Scientist: The surface this nanobody covers is a patch of strands and neighbouring loops on a cupin domain-containing protein from a Saprospiraceae bacterium.

The target is: MNVIIHEINEKLKTSDHPVARIFYKSGDSKILLIGFLKGMTLAQHKTHVPAMLVVLSGEVKYIQENKILVLHKYDSQDIPLEVKHEVFAEADSLCMLIKC

The starting nanobody is: QVQLQESGGGLVQAGGSLRLSCAASERISSNALVGWFRQGPGKEREFAAAILWGGGSTYYADSVKGRFTISRDNDKNTVYLQMNSLKPDDTAVYYCAAVLRIRYVFPREAKEYDYWGQGTQVTVSS

Folding the sequences together gives this model.
């Protein structure tokens, strides 16, 4: 198991919120891993750079002002600039957030 | 087939309050979206409010924001619409509606909703 994923899983045992860690960073680009236990919500926020959410395991709802999507393993969703969104975990989940 | 039964409508003076209820005949899962639409005299049916069962995210029409509150009771399989500071323009038949299993939905669009109640009348007198 990747060291960062192991760290996320350990922190999730005591966390009330999703756990995010930098998986890779180069220049202004970065990739985050975000772990969720079932029922956790990554609270409403905006992104200021182009981003894409990818589900590596589990199931999440991607929630915007005007639409809701259910994303399963290996589904991806582009995140529009400056649009408020939140992510709700239907099951224990691991996601990747790609920011370029 | 799920049945939605609205209750709590009636006559109220302007500035007053009402609470609408919508009971579902089948269990509502976390993947469900339940909401309220309304149709005033001579008007098109319009979105009022909706709640996502899992996580509890809420949506409101601008015309009711701050005055109406949608909530749910998981154990009673019921959605509530608390309506405060009622105005004559709020007079309408209020319909409960549901999408029981979401994949991709626009929560404010009536055409997205598969199941509809029969409606309950709300009349706000001046």
């Amino acid at each position: 198991m990747n060291v960062i994923i192991h760290e996320i899983n350990e922190k999730l045992k005591t966390s009330d919120h999703p756990v995010a860690r930098i998986f890779y960073k180069s220049g202004d680009s970065k990739i985050l891993l975000i772990g969720f236990l079932k029922g956790m919500t990554l609270a409403q926020h905006k992104t200021h750079v182009p981003a894409m959410l990818v589900v590596l395991s589990g199931e999440v709802k991607y929630i915007q002002e005007n639409k809701i999507l259910v994303l399963h393993k290996y589904d991806s969703q582009d995140i529009p600039l400056e649009v408020k969104h939140e992510v709700f975990a239907e099951a224990d989940s691991l996601c990747m957030l790609i920011k370029c | 087939q799920v049945q939605l039964q609205e209750s709590g409508g009636g006559l109220v003076q302007a500035g007053g309050s009402l609470r609408l209820s919508c009971a579902a005949s089948e269990r509502i899962s976390s993947n469900a979206l339940v909401g309220w639409f309304r149709q005033g005299p001579g008007k098109e049916r319009e979105f009022a409010a909706a709640i996502l069962w899992g996580g509890g995210s809420t949506y409101y029409a601008d015309s009711v924001k701050g005055r109406f509150t949608i909530s749910r009771d998981n154990d009673k399989n019921t959605v509530y619409l608390q309506m405060n500071s009622l105005k004559p323009d709020d007079t309408a038949v209020y319909y409960c509606a549901a999408v029981l299993r979401i994949r991709y939905v626009f929560p404010r669009e009536a055409k997205e909703y598969d199941y509809w109640g029969q409606g309950t009348q709300v009349t706000v007198s001046s």

Numbering runs sequentially along each chain, with no antibody scheme. How do the two meet?

Colleague: Every structure and binding effect here is computed, not measured. The binder's CDR3 runs along a target strand, with R103 and V105 making backbone hydrogen bonds to target V70 and I68, and R108 forming a salt bridge with target E65. CDR2 covers target I63 and I68, while S30 in CDR1 hydrogen-bonds to target K61 and E90.

Scientist: Suppose I say G54R would impair predicted recognition of the target. True?

Colleague: True, it would be impaired. This CDR2 glycine grazes target K61 and F88, and the arginine variant has no reliable placement. A long, positive side chain may be unwelcome beside that lysine. The starting design remains the incumbent.

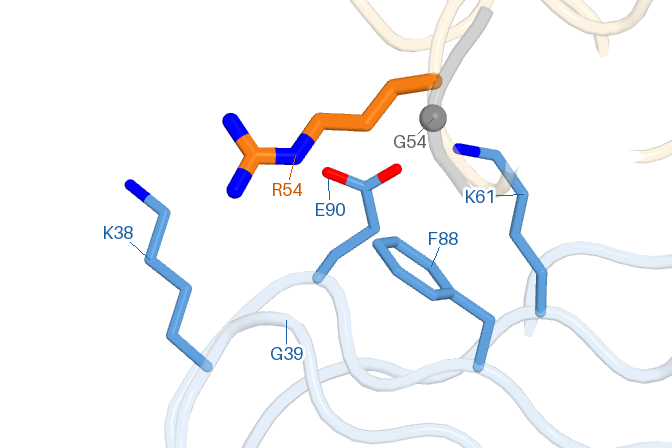
G54R near target K61, F88 and E90, with the old side chain gray, the new one orange and target residues blue. Each close-up shows one of several predicted models, with close polar atoms joined by dashes; the text follows the consensus of the predictions, so the two can differ.

Scientist: Give a verdict on S30M, N31W and G55I together: tighter, looser or the same?

Colleague: Much looser, by prediction, so they are dropped. Methionine lacks the hydroxyl of binder S30, and bulky groups replace N31 and G55, which only skim the target. The complex becomes too uncertain to read, and no single replacement can be blamed.

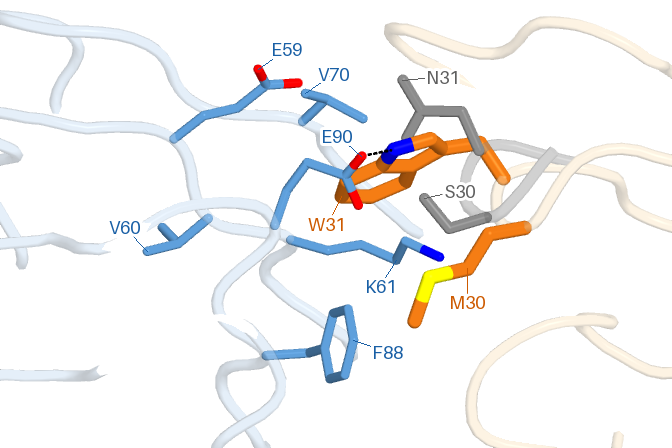
S30M and N31W near target E59, K61, F88 and E90.

Scientist: Is the Y59F variant predicted to strengthen or weaken binding?

Colleague: Strengthen it, and it becomes the incumbent. The CDR2 tyrosine hydrogen-bonds to the backbone of target Q64 and rests against E65 and I68. Phenylalanine gives up that bond, keeps both other contacts and adds target I63. I infer that a plain aromatic ring suits these isoleucines better.

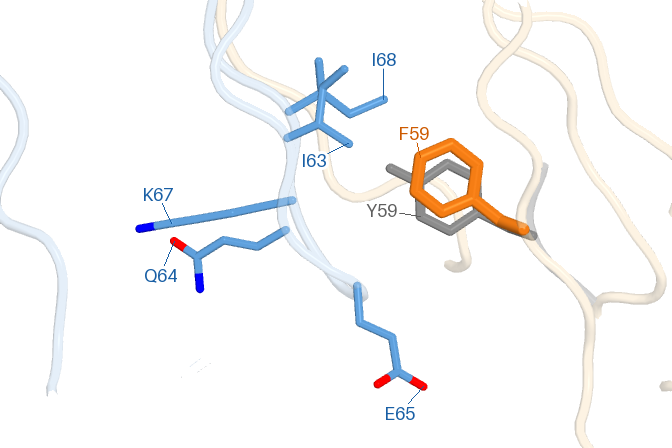
Y59F beside target I63, Q64, E65 and I68.

Scientist: Does the G56A variant outperform the incumbent?

Colleague: No, it is predicted to underperform badly and is discarded. Binder G56 has no stable target contact, and the alanine variant cannot be placed dependably, so contacts offer no explanation. Perhaps this version of CDR2 needs glycine's backbone freedom.

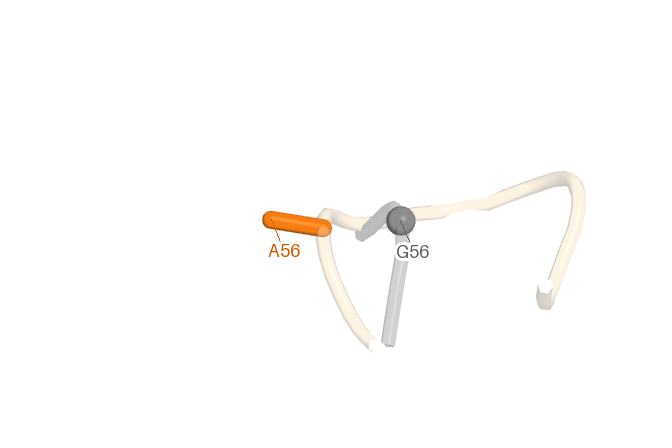
G56A laid onto the earlier design's pose, with no target residue close enough to draw.

Scientist: Should I expect S30V with F59V to leave binding intact, or change it?

Colleague: Expect a large change for the worse, with no trustworthy pose. Valine offers no hydroxyl for target E90 at binder position 30, and at 59 it is probably too short to span target I63, E65 and I68. Either could matter, and neither is kept.

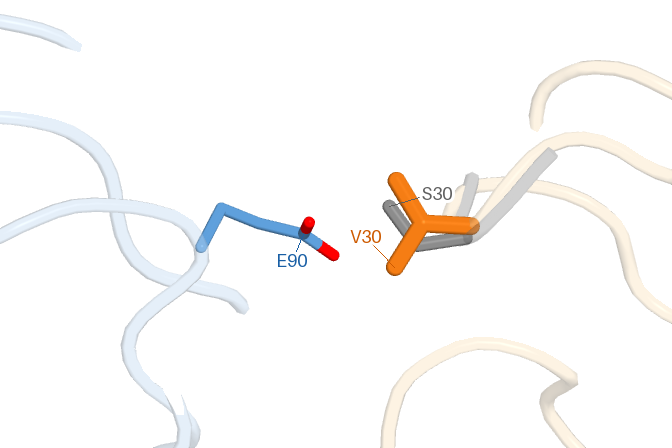
S30V near target E90, laid onto the earlier design's pose.

Scientist: Tell me plainly whether L52N, F59N and Y104F together help or harm.

Colleague: They harm predicted binding severely and are dropped. Binder L52 and F59 both cover target I63 and I68, so two polar asparagines plausibly spoil a hydrophobic contact. Binder Y104, against target L69, loses only its hydroxyl. With the docking unresolved, I cannot separate the effects.

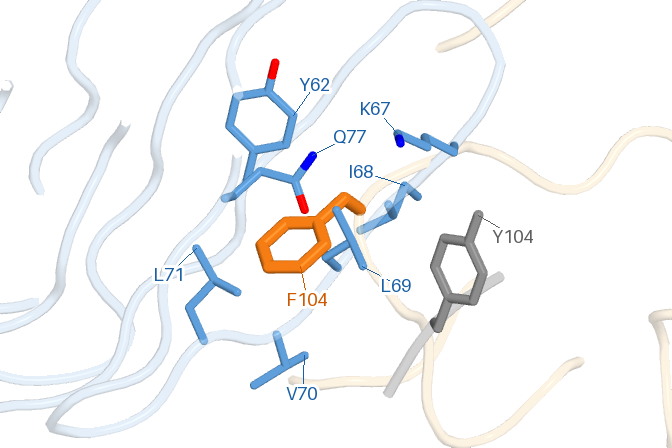
Y104F near target K67, I68 and L69, laid onto the earlier design's pose.

Scientist: G54M with R103W would impair modelled recognition. True?

Colleague: True, and greatly, so the incumbent stays. In it, binder G54 makes a backbone hydrogen bond to target K61, and R103 pairs with the backbone of target V70. The variant settles into no convincing pose. The added bulk might disturb either bond.

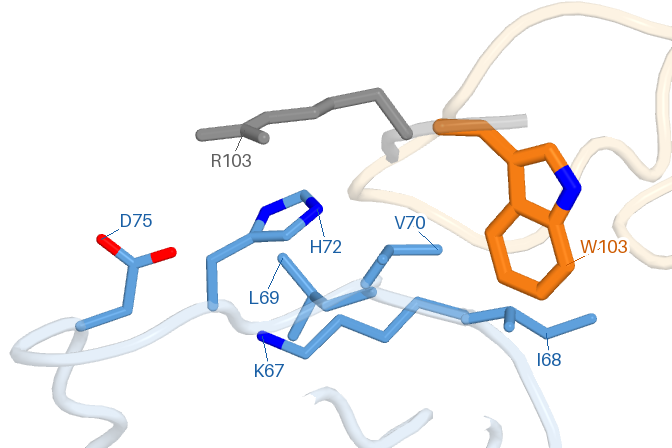
R103W near target L69, V70 and H72, laid onto the earlier design's pose.

Scientist: Your verdict on S30R with I102T?

Colleague: Predicted to be far looser, and not retained. Arginine might seem a natural partner for target E90, but it is much longer than the serine that fits there. Threonine also shrinks the hydrophobic surface that binder I102 presents to target I68 and V70. Both explanations are tentative, since the variant's placement is unclear.

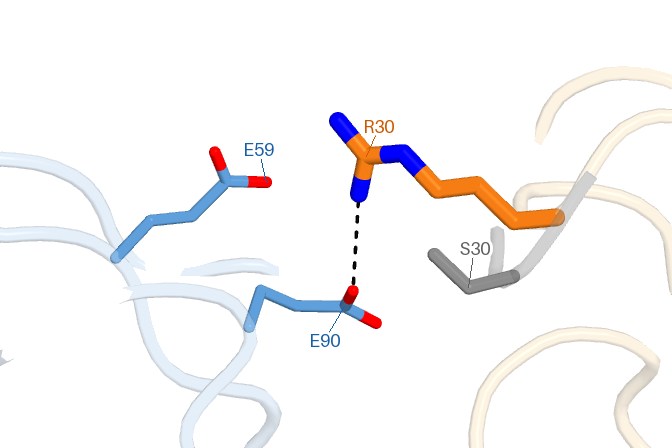
S30R near target E59 and E90.

Scientist: Are Y104E and F106N together predicted to strengthen or weaken binding?

Colleague: Strengthen it, giving a new incumbent. Binder E104 still lies against target L69, as the tyrosine does. Position 106 shifts from target K67 to N66, and binder P107 also leaves K67. Smaller polar residues may suit this strand edge, and glutamate could complement the nearby lysine, though no salt bridge appears. The credit belongs to the pair.

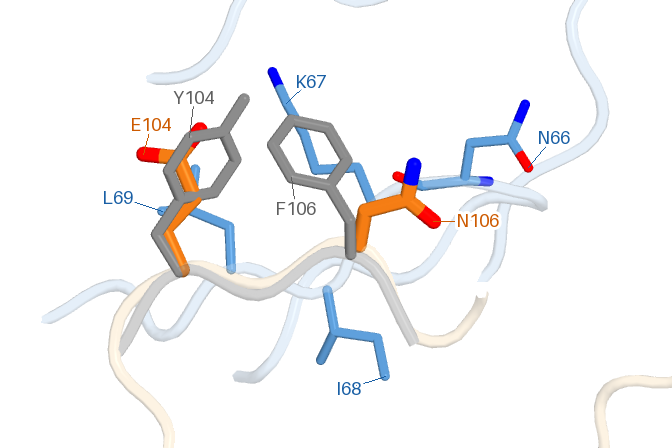
Y104E and F106N along target N66, K67, I68 and L69.

Scientist: Does G55R with R108Q outperform that incumbent?

Colleague: No, it underperforms in the prediction and is set aside. Unlike the glycine, binder R55 engages the target extensively: a hydrogen bond to T41, a salt bridge with E86 and contact with F88. Binder N31 and K65 also gain bonds, to target K61 and E65 respectively. However, Q108 retains only the bond to target N66, losing the arginine's hold on E65. Binder S30 loses its hydrogen bonds, and I102 leaves target V70. The gains apparently fail to cover the losses.

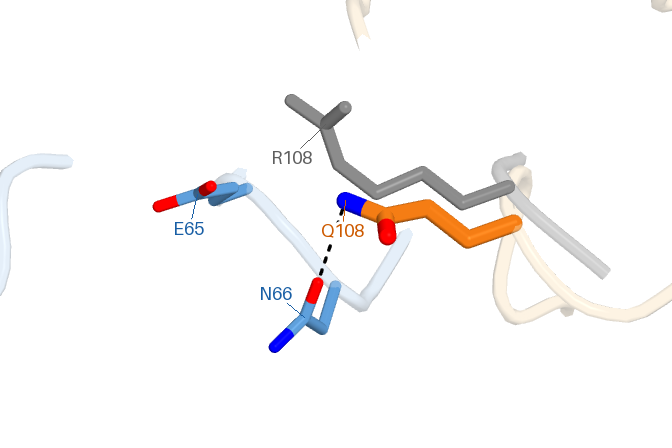
R108Q beside target E65 and N66.

Scientist: Should I expect E104W with N106H to leave binding intact?

Colleague: Expect it to change, much for the worse, so the incumbent stands. Tryptophan keeps target L69 and adds K67, while histidine only brushes target N66, which the asparagine meets firmly. These shifts hardly explain so large a drop, though it fits a preference for smaller polar residues here.

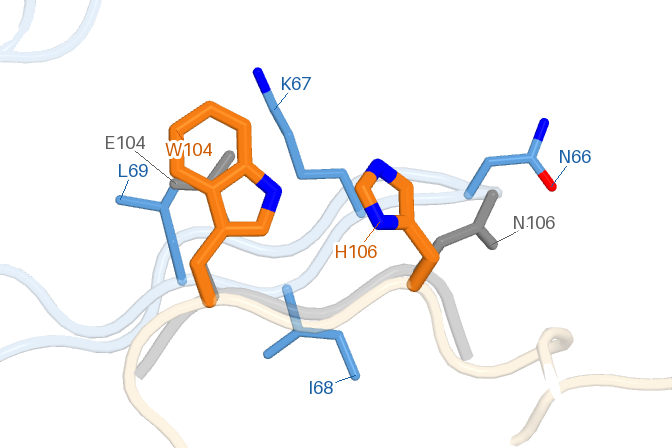
E104W and N106H along target N66, K67, I68 and L69.

Scientist: Does S29T help or harm?

Colleague: Neither, really, in the prediction. This CDR1 position has no lasting target contact with either residue, so the extra methyl group seems immaterial. Serine stays.

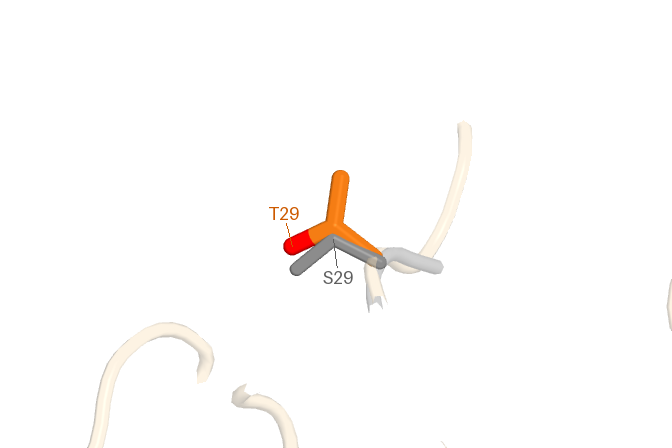
S29T, with no target residue close enough to draw.

Scientist: I28L, L52P and G56A together would impair predicted recognition. True?

Colleague: Not true; it would improve, and this variant becomes the incumbent. Binder position 28 stays clear of the target, and P52 only grazes target K61, I63 and I68, where leucine fits closely. But A56 gains a backbone hydrogen bond to target E86. Binder S30 and N31 gain contacts with target F88 and E90 respectively, and G54 bonds to target K61, while R108 loses its bond to the backbone of target E65. Since G56A alone fares badly in an earlier background, context evidently matters. Proline may reshape CDR2 to accommodate alanine, but no variant isolates that.

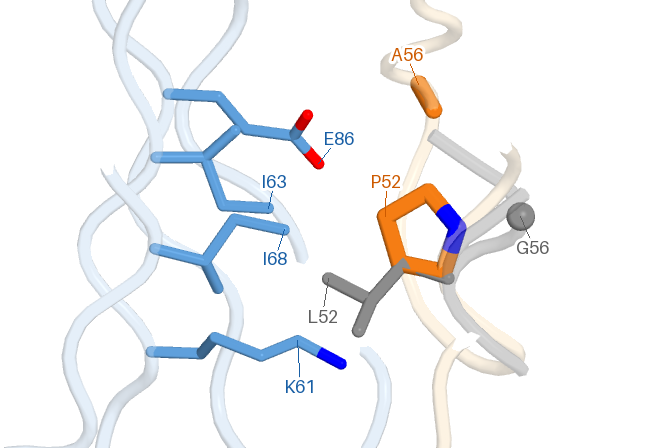
L52P and G56A near target K61, I63, I68 and E86.

Scientist: Tighter, looser or the same with P52A, F59S and E104Q?

Colleague: Far looser, as modelled, and all are dropped. Binder A52 no longer reaches target I63, and S59 leaves both isoleucines, merely skimming target E65. Glutamine keeps the contact with target L69 but removes a charge. Binder S30, N31 and L33 also lose contacts. Losing the aromatic ring is a plausible cause, though not an isolated one.

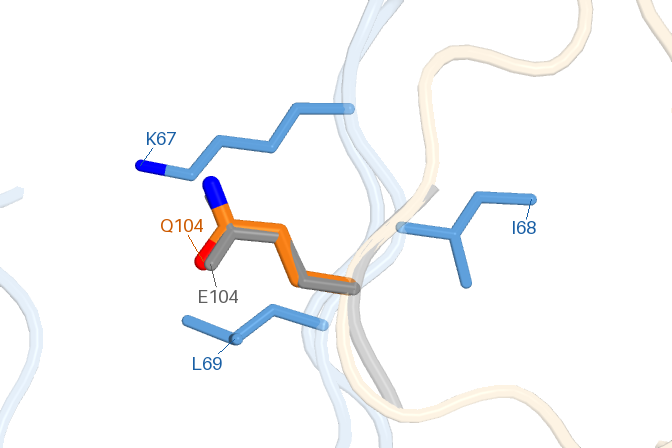
E104Q beside target K67, I68 and L69.

Scientist: Is G55V with N106D predicted to strengthen or weaken binding?

Colleague: Weaken it sharply, so neither is adopted. Valine settles against target K61, I63 and F88, where glycine has only glancing contacts, and aspartate keeps target N66. Binder N31, P52 and W53 find new contacts, but binder S30, N31 and L33 lose theirs with target F88, E90 and I68 respectively. Filling this space may displace CDR1, and the aspartate's charge could also contribute.

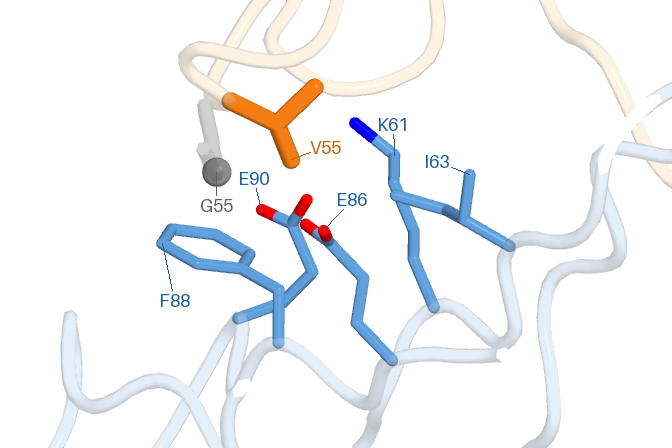
G55V near target K61, I63, E86 and F88.

Scientist: Does N31S with G54P outperform the incumbent?

Colleague: No, it is predicted to fall far short and is discarded. Serine only brushes target K61 and E90, where asparagine sits against E90. Proline, which restricts the backbone and has no amide hydrogen, loses glycine's bond to target K61. Binder P52 and W53 gain contacts, but A56 and S57 lose bonds to target E86 and Q44 respectively, suggesting a distorted CDR2.

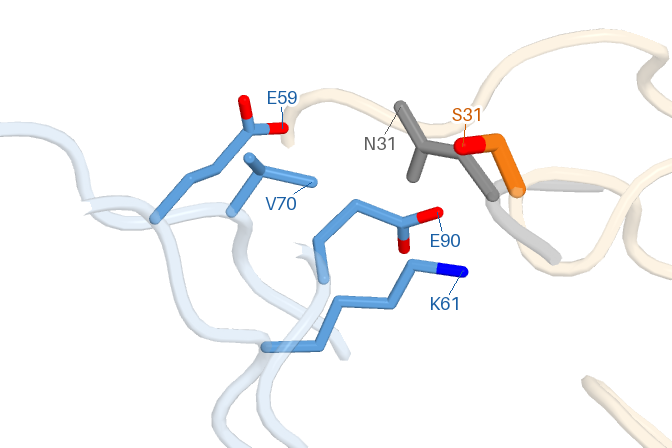
N31S near target E59, K61, V70 and E90.

Scientist: Should I expect A56N to leave binding intact, or change it?

Colleague: Expect it to stay essentially intact. Both residues bond to target E86 through the binder's backbone, which probably explains why the side chain makes little difference. Alanine stays.

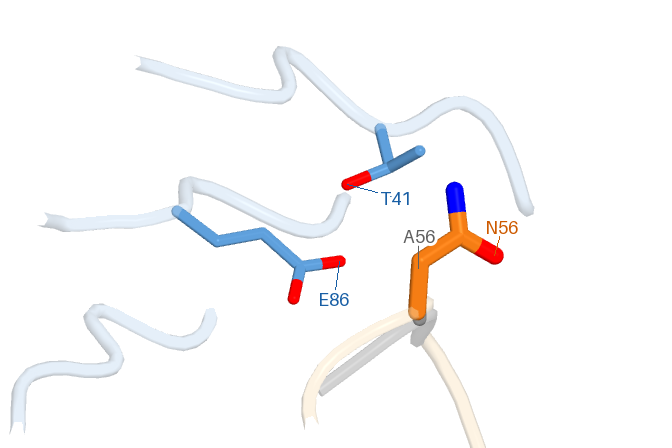
A56N near target T41 and E86.

Scientist: Which design is best overall?

Colleague: The one carrying I28L, L52P, G56A, Y59F, Y104E and F106N. It is predicted to bind far better than the start, with a confidently modelled interface.

Its sequence is: QVQLQESGGGLVQAGGSLRLSCAASERLSSNALVGWFRQGPGKEREFAAAIPWGGASTFYADSVKGRFTISRDNDKNTVYLQMNSLKPDDTAVYYCAAVLRIREVNPREAKEYDYWGQGTQVTVSS

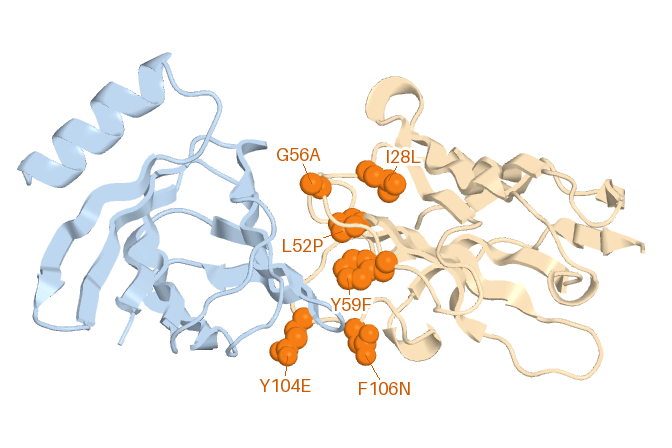
The whole final complex, with the target pale blue, the binder pale orange and side chains that differ from the start as orange spheres.

Scientist: What does this target want from a binder?

Colleague: The predictions favor backbone pairing of binder R103 and V105 with target V70 and I68, surrounded by hydrophobic side chains. Binder L33, F59, I102, V105 and P107 all meet target I68, and phenylalanine at 59 also covers I63. Around that core they favor polar residues: binder S30 and N31 by target E90, S57 by target Q44 and E86, the E104 and N106 pair along the strand edge, and R108 at target E65.

In CDR2, they favor glycines at 54 and 55, with alanine or asparagine at 56 in the background carrying L28 and P52. They disfavor larger residues at 54 or 55, replacing S30, shrinking F59 and bulky rings at both 104 and 106, although most of those warnings come from combined replacements. Extra contacts deserve caution when established ones disappear alongside them.